# Redesigning a minibinder for a DUF6306 domain-containing protein

The target is a bacterial DUF6306 domain-containing protein.

Target sequence: MIDRMQALLEAERAGVQCLAAMADGTPAGEKKDFLVFLRDDEGRFCGGLYRLIQARGGTPTDKVGAFVEKVLALPGEAERLALLIKGQAWVVRKIDEIPPAEMNPEEKAFFADMKEAHVVNIEACRKYLPAAG

Starting binder sequence: MSAEEYLEQLRSSIEVLVEYVSARIPYRMEQFVESGGSEEDYRELIDGIGRLLGRFVAFVMYLIRRTLRRIAGL

Computed backbone of the complex, before any changes:
């Protein structure tokens, strides 16, 4: 369980950095504000995973997933968005791979919230973030 | 940028965020129905929606304050 949460924490940290960088590169307007809102929500999941690892007696590392470097190496916002959406789908899959019997009630509630956010964000990112045209 | 243009940006940002939050709430409710939800599941659903709405309101207030400062030149 601790190893699963550590892998997810590293991925969520990468997500925060990706969203921050994409927001910085987006002109003022509703798309930028939406990216900032999503970045703040990703930061909340980082905090939750950190606490859940500690609650199990684990020591959270400070690692950031390599995914952020892959996203930032891409030249355009459309390519970065497509890869971000794939990263969101990876998180959903990893949560779905957790056997329900391995989770306590607090963890079940947390991962249900986290999964819901990522499922909705995939579609919201497709709807609100594409460049015009 | 004019005051009217700043207010238009605020309106557009709120509109996108309202649509986003409106998608999150039905998704949460559908998950509860599909699980055959317990009293504990119901309480967590309500608390989770409340936390989502709290974050939404806080962010909208940030956007409003930012817009007013931009218009006032502060």
């Amino acid at each position: 369980m601790i190893d699963r949460m550590q892998a997810l924490l590293e991925a969520e940290r990468a997500g925060v950095q990706c969203l921050a960088a994409m927001a910085d590169g987006t002109p003022a307007g509703e798309k930028k504000d939406f990216l900032v809102f999503l970045r703040d929500d990703e930061g909340r999941f980082c905090g939750g995973l950190y606490r859940l690892i500690q609650a199990r007696g684990g020591t959270p590392t400070d690692k950031v997933g390599a995914f952020v470097e892959k996203v930032l190496a891409l030249p355009g916002e459309a390519e970065r968005l497509a890869l971000l959406i794939k990263g969101q789908a990876w998180v959903v899959r990893k949560i779905d791979e957790i056997p329900p019997a391995e989770m306590n009630p607090e963890e079940k509630a947390f991962f249900a919230d986290m999964k819901e956010a990522h499922v909705v964000n995939i579609e919201a990112c497709r709807k609100y973030l594409p460049a015009a045209g | 940028m004019s005051a009217e243009e700043y207010l238009e940006q605020l309106r557009s940002s709120i509109e996108v965020l309202v649509e986003y939050v409106s998608a999150r709430i039905p998704y949460r409710m559908e998950q509860f129905v599909e699980s055959g939800g317990s009293e504990e599941d119901y309480r967590e659903l309500i608390d989770g929606i409340g936390r989502l709405l709290g974050r939404f309101v806080a962010f909208v207030m940030y956007l409003i304050r930012r817009t007013l400062r931009r218009i006032a030149g502060l």

All structures and binding effects described here were computed and, however plausible, remain unmeasured predictions.

## Q9R/V18A

The Q9R/V18A variant outperformed the starting design in silico and became the baseline. Both positions lie on the binder's first helix. R9 only grazed the target's A28, as glutamine had, and position 18 had no lasting contact before or after, so the contacts did not explain the gain.

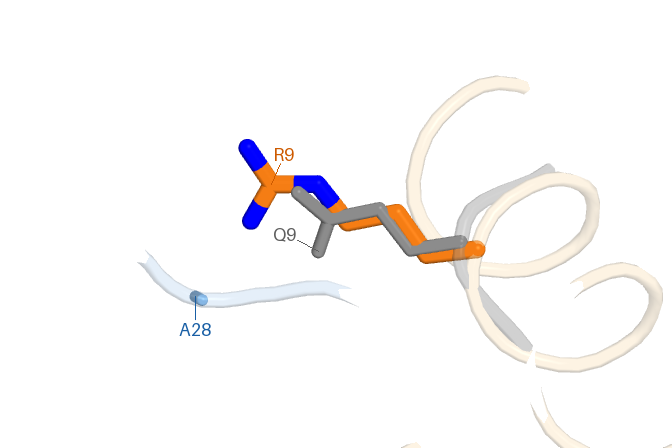
Q9R beside the target's A28, with the old side chain gray, the new one orange and target residues blue. Here and below, any dashes link polar atoms that lie close in one sampled model; a bond that most other predictions lack is treated as absent in the text.

## E19I/Y27F

E19I/Y27F was far inferior by the score and was discarded. On the first helix, E19 had formed a salt bridge with the target's K127 and a hydrogen bond to its Y128, while Y27 lay against target residues E116, V119 and V120. The variant could not be placed reliably. Isoleucine can make neither polar bond, a plausible cause, though Y27 also lost its hydroxyl.

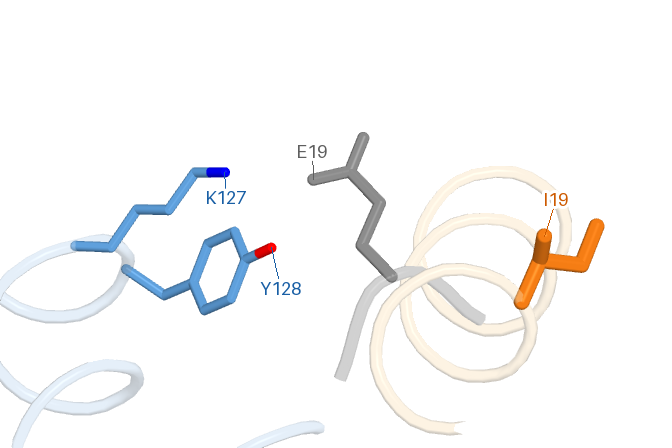
E19I overlaid on the baseline pose, with the target's K127 and Y128.

## M29I/E30Q/Y62K

With M29I/E30Q/Y62K, the binder outperformed the baseline in silico, and all three substitutions were kept. None of the old residues had steadily touched the target, but K62, on the second helix, now paired with the target's D40. The binder's D41 also gained a salt bridge to the target's K108, and R9 settled against its A28. A more positive binder may suit this acidic surface, although no substitution was tested alone.

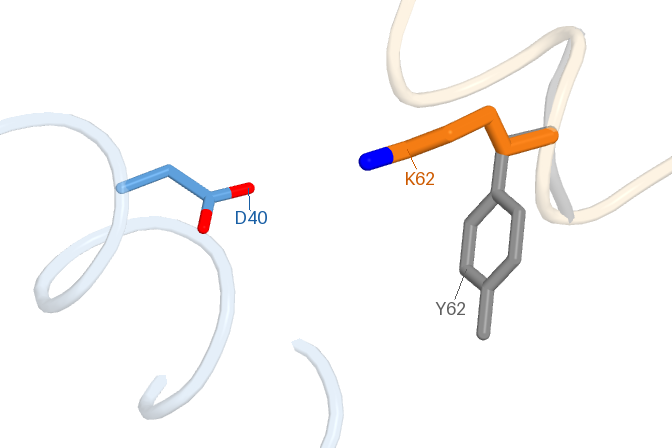
Y62K with the target's D40.

## S2T/E15S/G73A

S2T/E15S/G73A matched the baseline in silico and was not adopted. Positions 2 and 73 sit in terminal loops and position 15 on the first helix. None engaged the target before or after, which probably explains the tolerance.

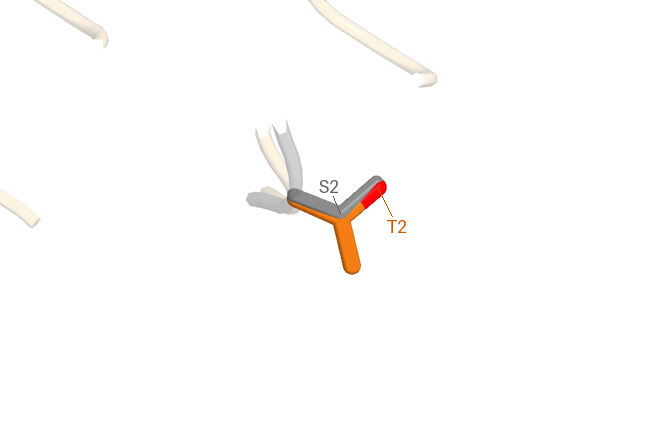
S2T, with no target residue near enough to be shown.

## V21A/R55K

V21A/R55K underperformed badly in silico. On the second helix, lysine preserved R55's salt bridge to the target's D41 but no longer rested against the target's R44. Alanine gave up V21's slight contact with the target's F37, and the bridge to its K108 disappeared. Arginine's flat guanidinium group may offer packing that lysine cannot, or the smaller residue at 21 may have loosened the binder's core.

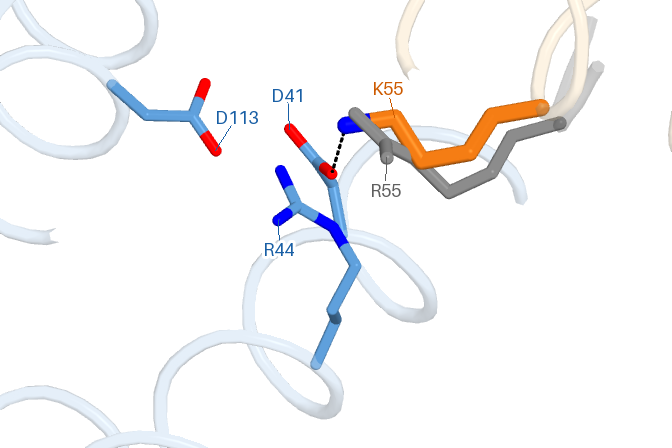
R55K with the target's D41, R44 and D113.

## L17M/R28Y

By the score, L17M/R28Y was greatly inferior. R28, on the first helix, had bridged the target's D113 and E116; tyrosine touched both and hydrogen-bonded to D113, but brought no charge. M17 kept leucine's contact with the target's F37 and lost its F34. Binder Y20 gained a hydrogen bond to target D41, while contacts with target A124 and Y128 fell away. Both charge pairing and hydrophobic fit seem to have suffered.

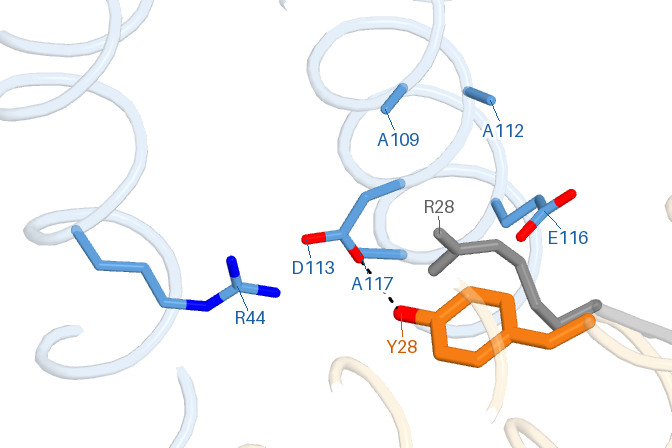
R28Y among target residues including A112, D113 and E116.

## D41Y/R55Y/L63N

The second-helix variant D41Y/R55Y/L63N underperformed by a wide margin in silico. Its position on the target was uncertain, leaving only the old contacts to interpret. Neutral tyrosines could not reproduce the salt bridges from binder D41 to target K108 or from binder R55 to target D41. Meanwhile, a small polar residue replaced the leucine lying against the target's D33.

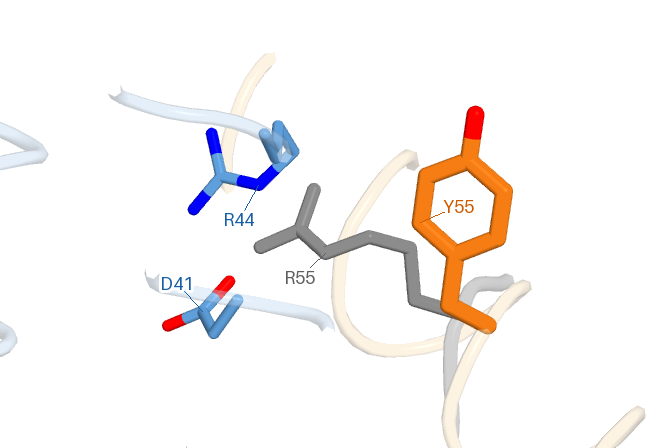
R55Y superimposed on the baseline pose, with the target's D41 and R44.

## S12R/F32A/S35G

S12R/F32A/S35G was comparable to the baseline by the score and was set aside. On the first helix, R12 turned serine's hydrogen bond with the target's E30 into a salt bridge, while positions 32 and 35 stayed clear of the interface. The bridges to the target's K108 and D40 were lost. Either these effects cancelled or none mattered much.

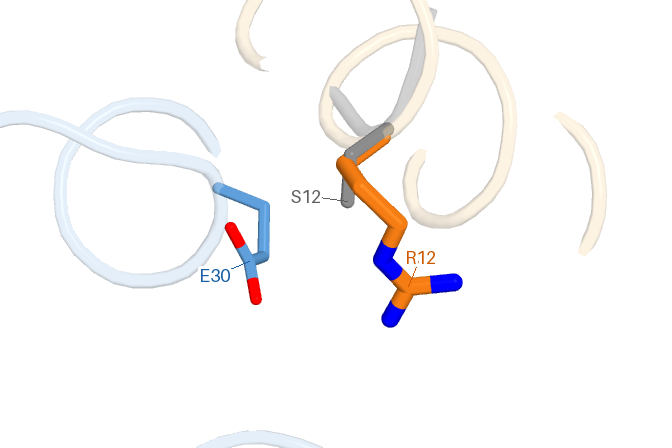
S12R with the target's E30.

## E40K/R55H/R66F

In silico, E40K/R55H/R66F severely underperformed the baseline. H55 touched the target's F37 instead of pairing with its D41, and F66 made no lasting contact where arginine had paired with the target's D33. K40 barely reached the target's P105, on which glutamate had rested, and the bridges to target K108 and D40 vanished. Stripping the second helix of two arginines facing carboxylates was the likeliest cause.

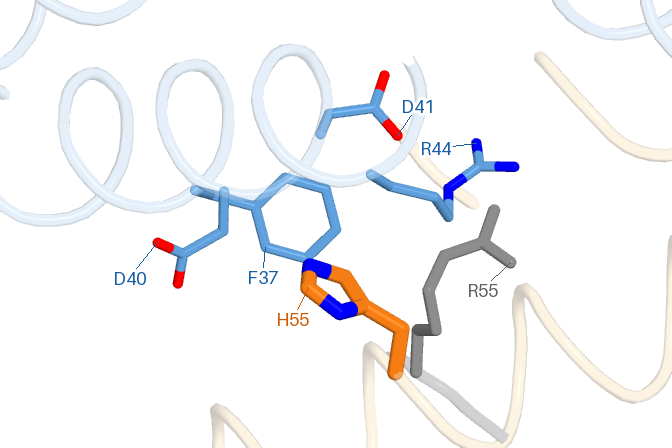
R55H with the target's F37, D40, D41 and R44.

## V16E/E19I/R24Q

V16E/E19I/R24Q proved far inferior by the score, and no dependable binding arrangement emerged. R24 had been the center of a salt-bridge network with the target's D41, D113 and E116, which neutral glutamine cannot sustain. V16E put a negative charge where valine had nestled against the target's E30, F34 and Y128. E19I again removed the partner of the target's K127. Any of these could have been costly.

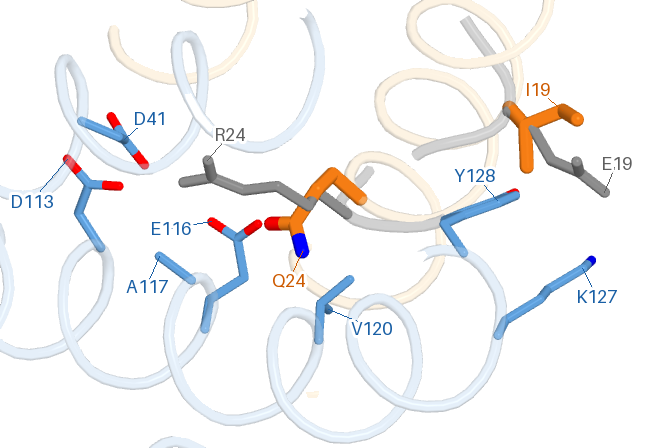
R24Q and E19I overlaid on the baseline pose, with target residues including D41, D113, E116, K127 and Y128.

## Y27L/R28M/E44S

Y27L/R28M/E44S underperformed heavily in silico. Where tyrosine had covered the target's E116, V119 and V120, leucine only brushed V120. M28 still touched the target's E116 but lost both of arginine's salt bridges. S44 hardly reached the target's A109, glutamate's former neighbor, and the bridge to its K108 went too. As with R28Y, the result suggested that this acidic patch prefers a positive partner.

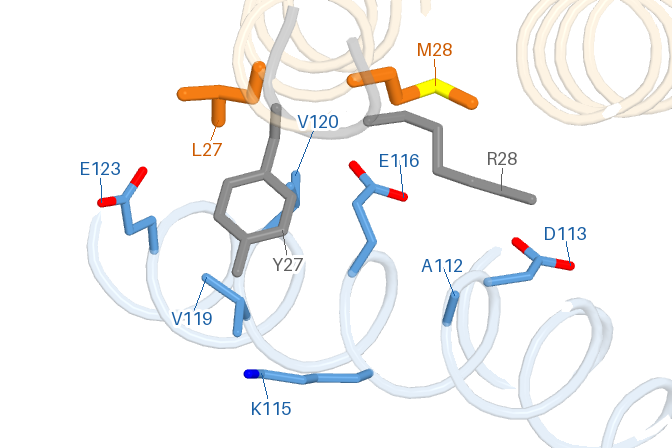
R28M and Y27L with target residues including D113, E116, V119 and V120.

## S12V/D41E/F59Y

S12V/D41E/F59Y was inferior by the score, though less drastically. Y59, on the second helix, kept phenylalanine's contacts with the target's D33, V36 and F37 and added a hydrogen bond to the D33 backbone. However, V12 could not hydrogen-bond to the target's E30, E41 only skimmed its K108, and the bridge to its D40 was lost. The new bond evidently did not compensate, but no single cause could be identified.

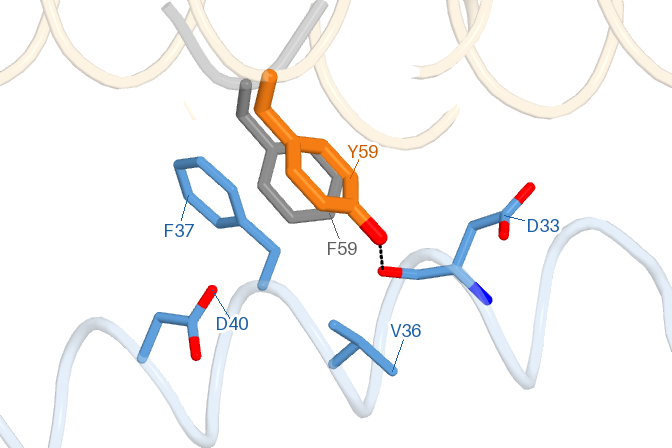
F59Y with the target's D33, V36, F37 and D40.

## Y20R/F59I/R66Q

Y20R/F59I/R66Q drastically underperformed in silico and could not be positioned with confidence. Y20, on the first helix, had filled a largely hydrophobic site formed by the target's F34, F37, L38, V120 and A124, hydrogen-bonding to its N121. Burying a charged arginine there was probably unfavorable. The variant also gave up the F59 ring beside the target's F37 and the charge that paired with its D33.

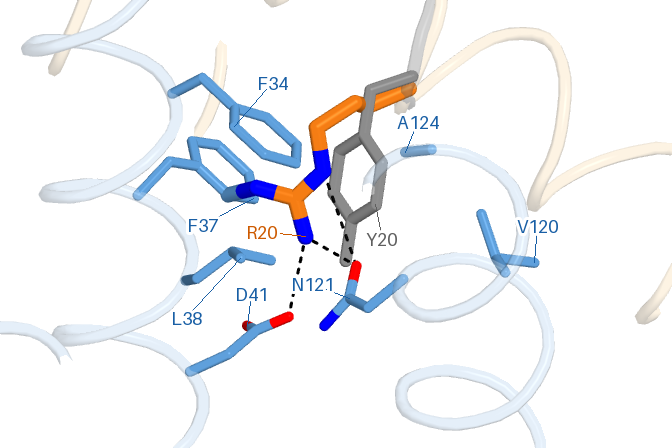
Y20R with the target's F34, F37, L38, D41, V120, N121 and A124.

## S12D/E40D

S12D/E40D tied approximately with the baseline in silico, so the baseline stood. D12 replaced serine's hydrogen bond with a like charge beside the target's E30, and the shorter binder D40 no longer reached the target's P105. Both contacts therefore appeared to contribute little.

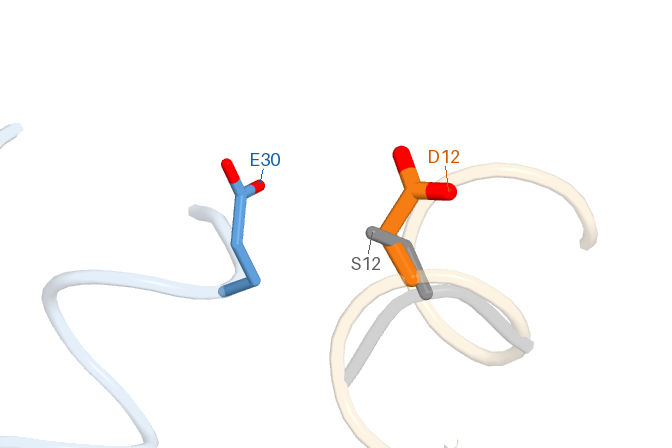
S12D with the target's E30.

## S12R/P26Q/R70Q

S12R/P26Q/R70Q was superior by the score and became the new baseline. R12 again formed a salt bridge with the target's E30, while the bridge to its K108 was lost. Positions 26 and 70 had no steady target contacts before or after. Since S12R had appeared earlier without a net gain, it could not simply take the credit. Removing proline, which lacks a backbone NH, may have steadied the first helix.

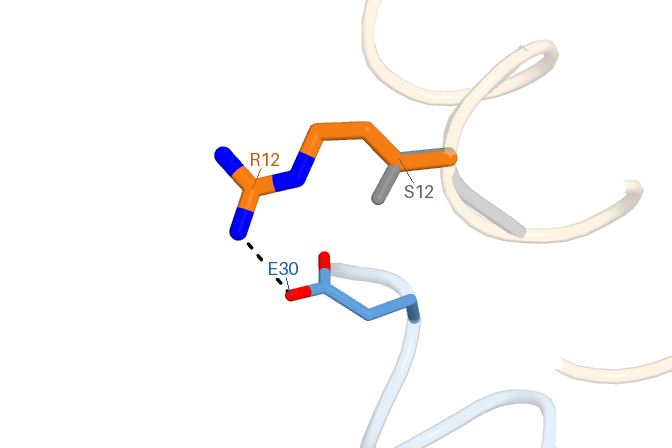
S12R next to the target's E30.

## R9Q/R12S

The double reversion R9Q/R12S performed on a par with the baseline in silico and was not carried forward. Q9 hydrogen-bonded to the backbone of the target's A28, on which arginine had rested, and S12 traded the salt bridge with the target's E30 for a hydrogen bond. The two arginines thus seemed dispensable, suggesting that the earlier gains owed more to the accompanying substitutions.

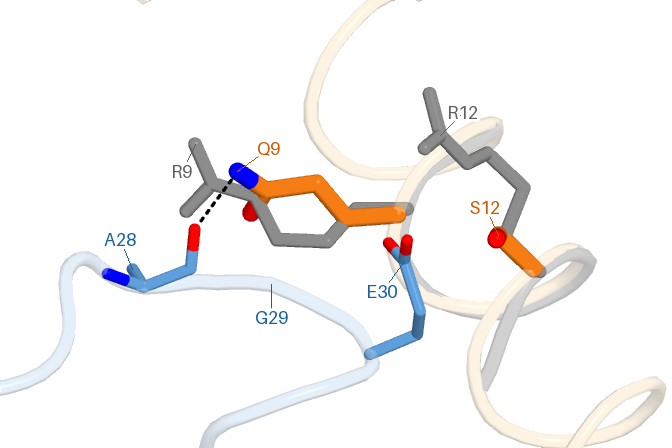
R9Q and R12S with the target's A28, G29 and E30.

## The resulting design

The best design carried Q9R, S12R, V18A, P26Q, M29I, E30Q, Y62K and R70Q. It was far superior to the start by the score, with a confidently predicted interface.

Final binder sequence: MSAEEYLERLRRSIEVLAEYVSARIQYRIQQFVESGGSEEDYRELIDGIGRLLGRFVAFVMKLIRRTLRQIAGL

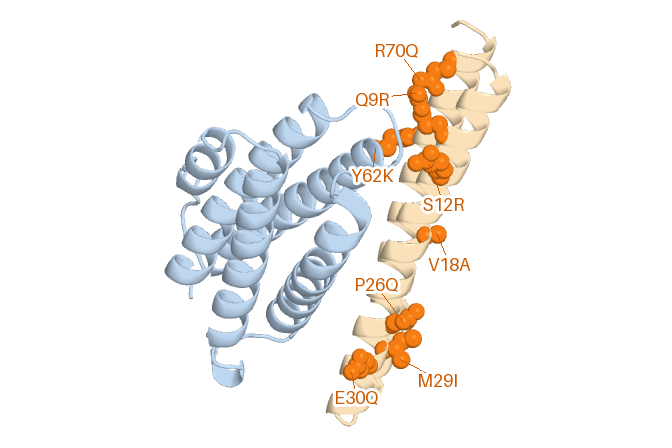
The final complex, with the target pale blue, the binder pale orange and side chains differing from the start as orange spheres.

## What the target wants from a binder

The predictions favor preserving a hydrophobic center: binder Y20 in the site lined by the target's F34, F37, L38 and V120, flanked by V16 and L17, with aromatic Y27 over the target's V119 and V120 and F59 against its V36 and F37. Around it, they favor complementary charges. Binder R24 and R28 meet the target's D113 and E116, R24 and R55 its D41, and R66 its D33, while binder E19 pairs with the target's K127.

Changes to avoid, by these predictions, include neutralizing those charges, putting charges into the hydrophobic center and shrinking its aromatic residues. Even lysine at 55 is suspect. Because substitutions always came in groups, each individual preference remains an inference.

Binder positions 9 and 12 appear to accept different polar side chains, and the bridges to the target's D40 and K108 seem optional. The predicted gains came from variants that left the central contacts intact and changed peripheral or non-contacting positions, including one that removed a proline from a helix.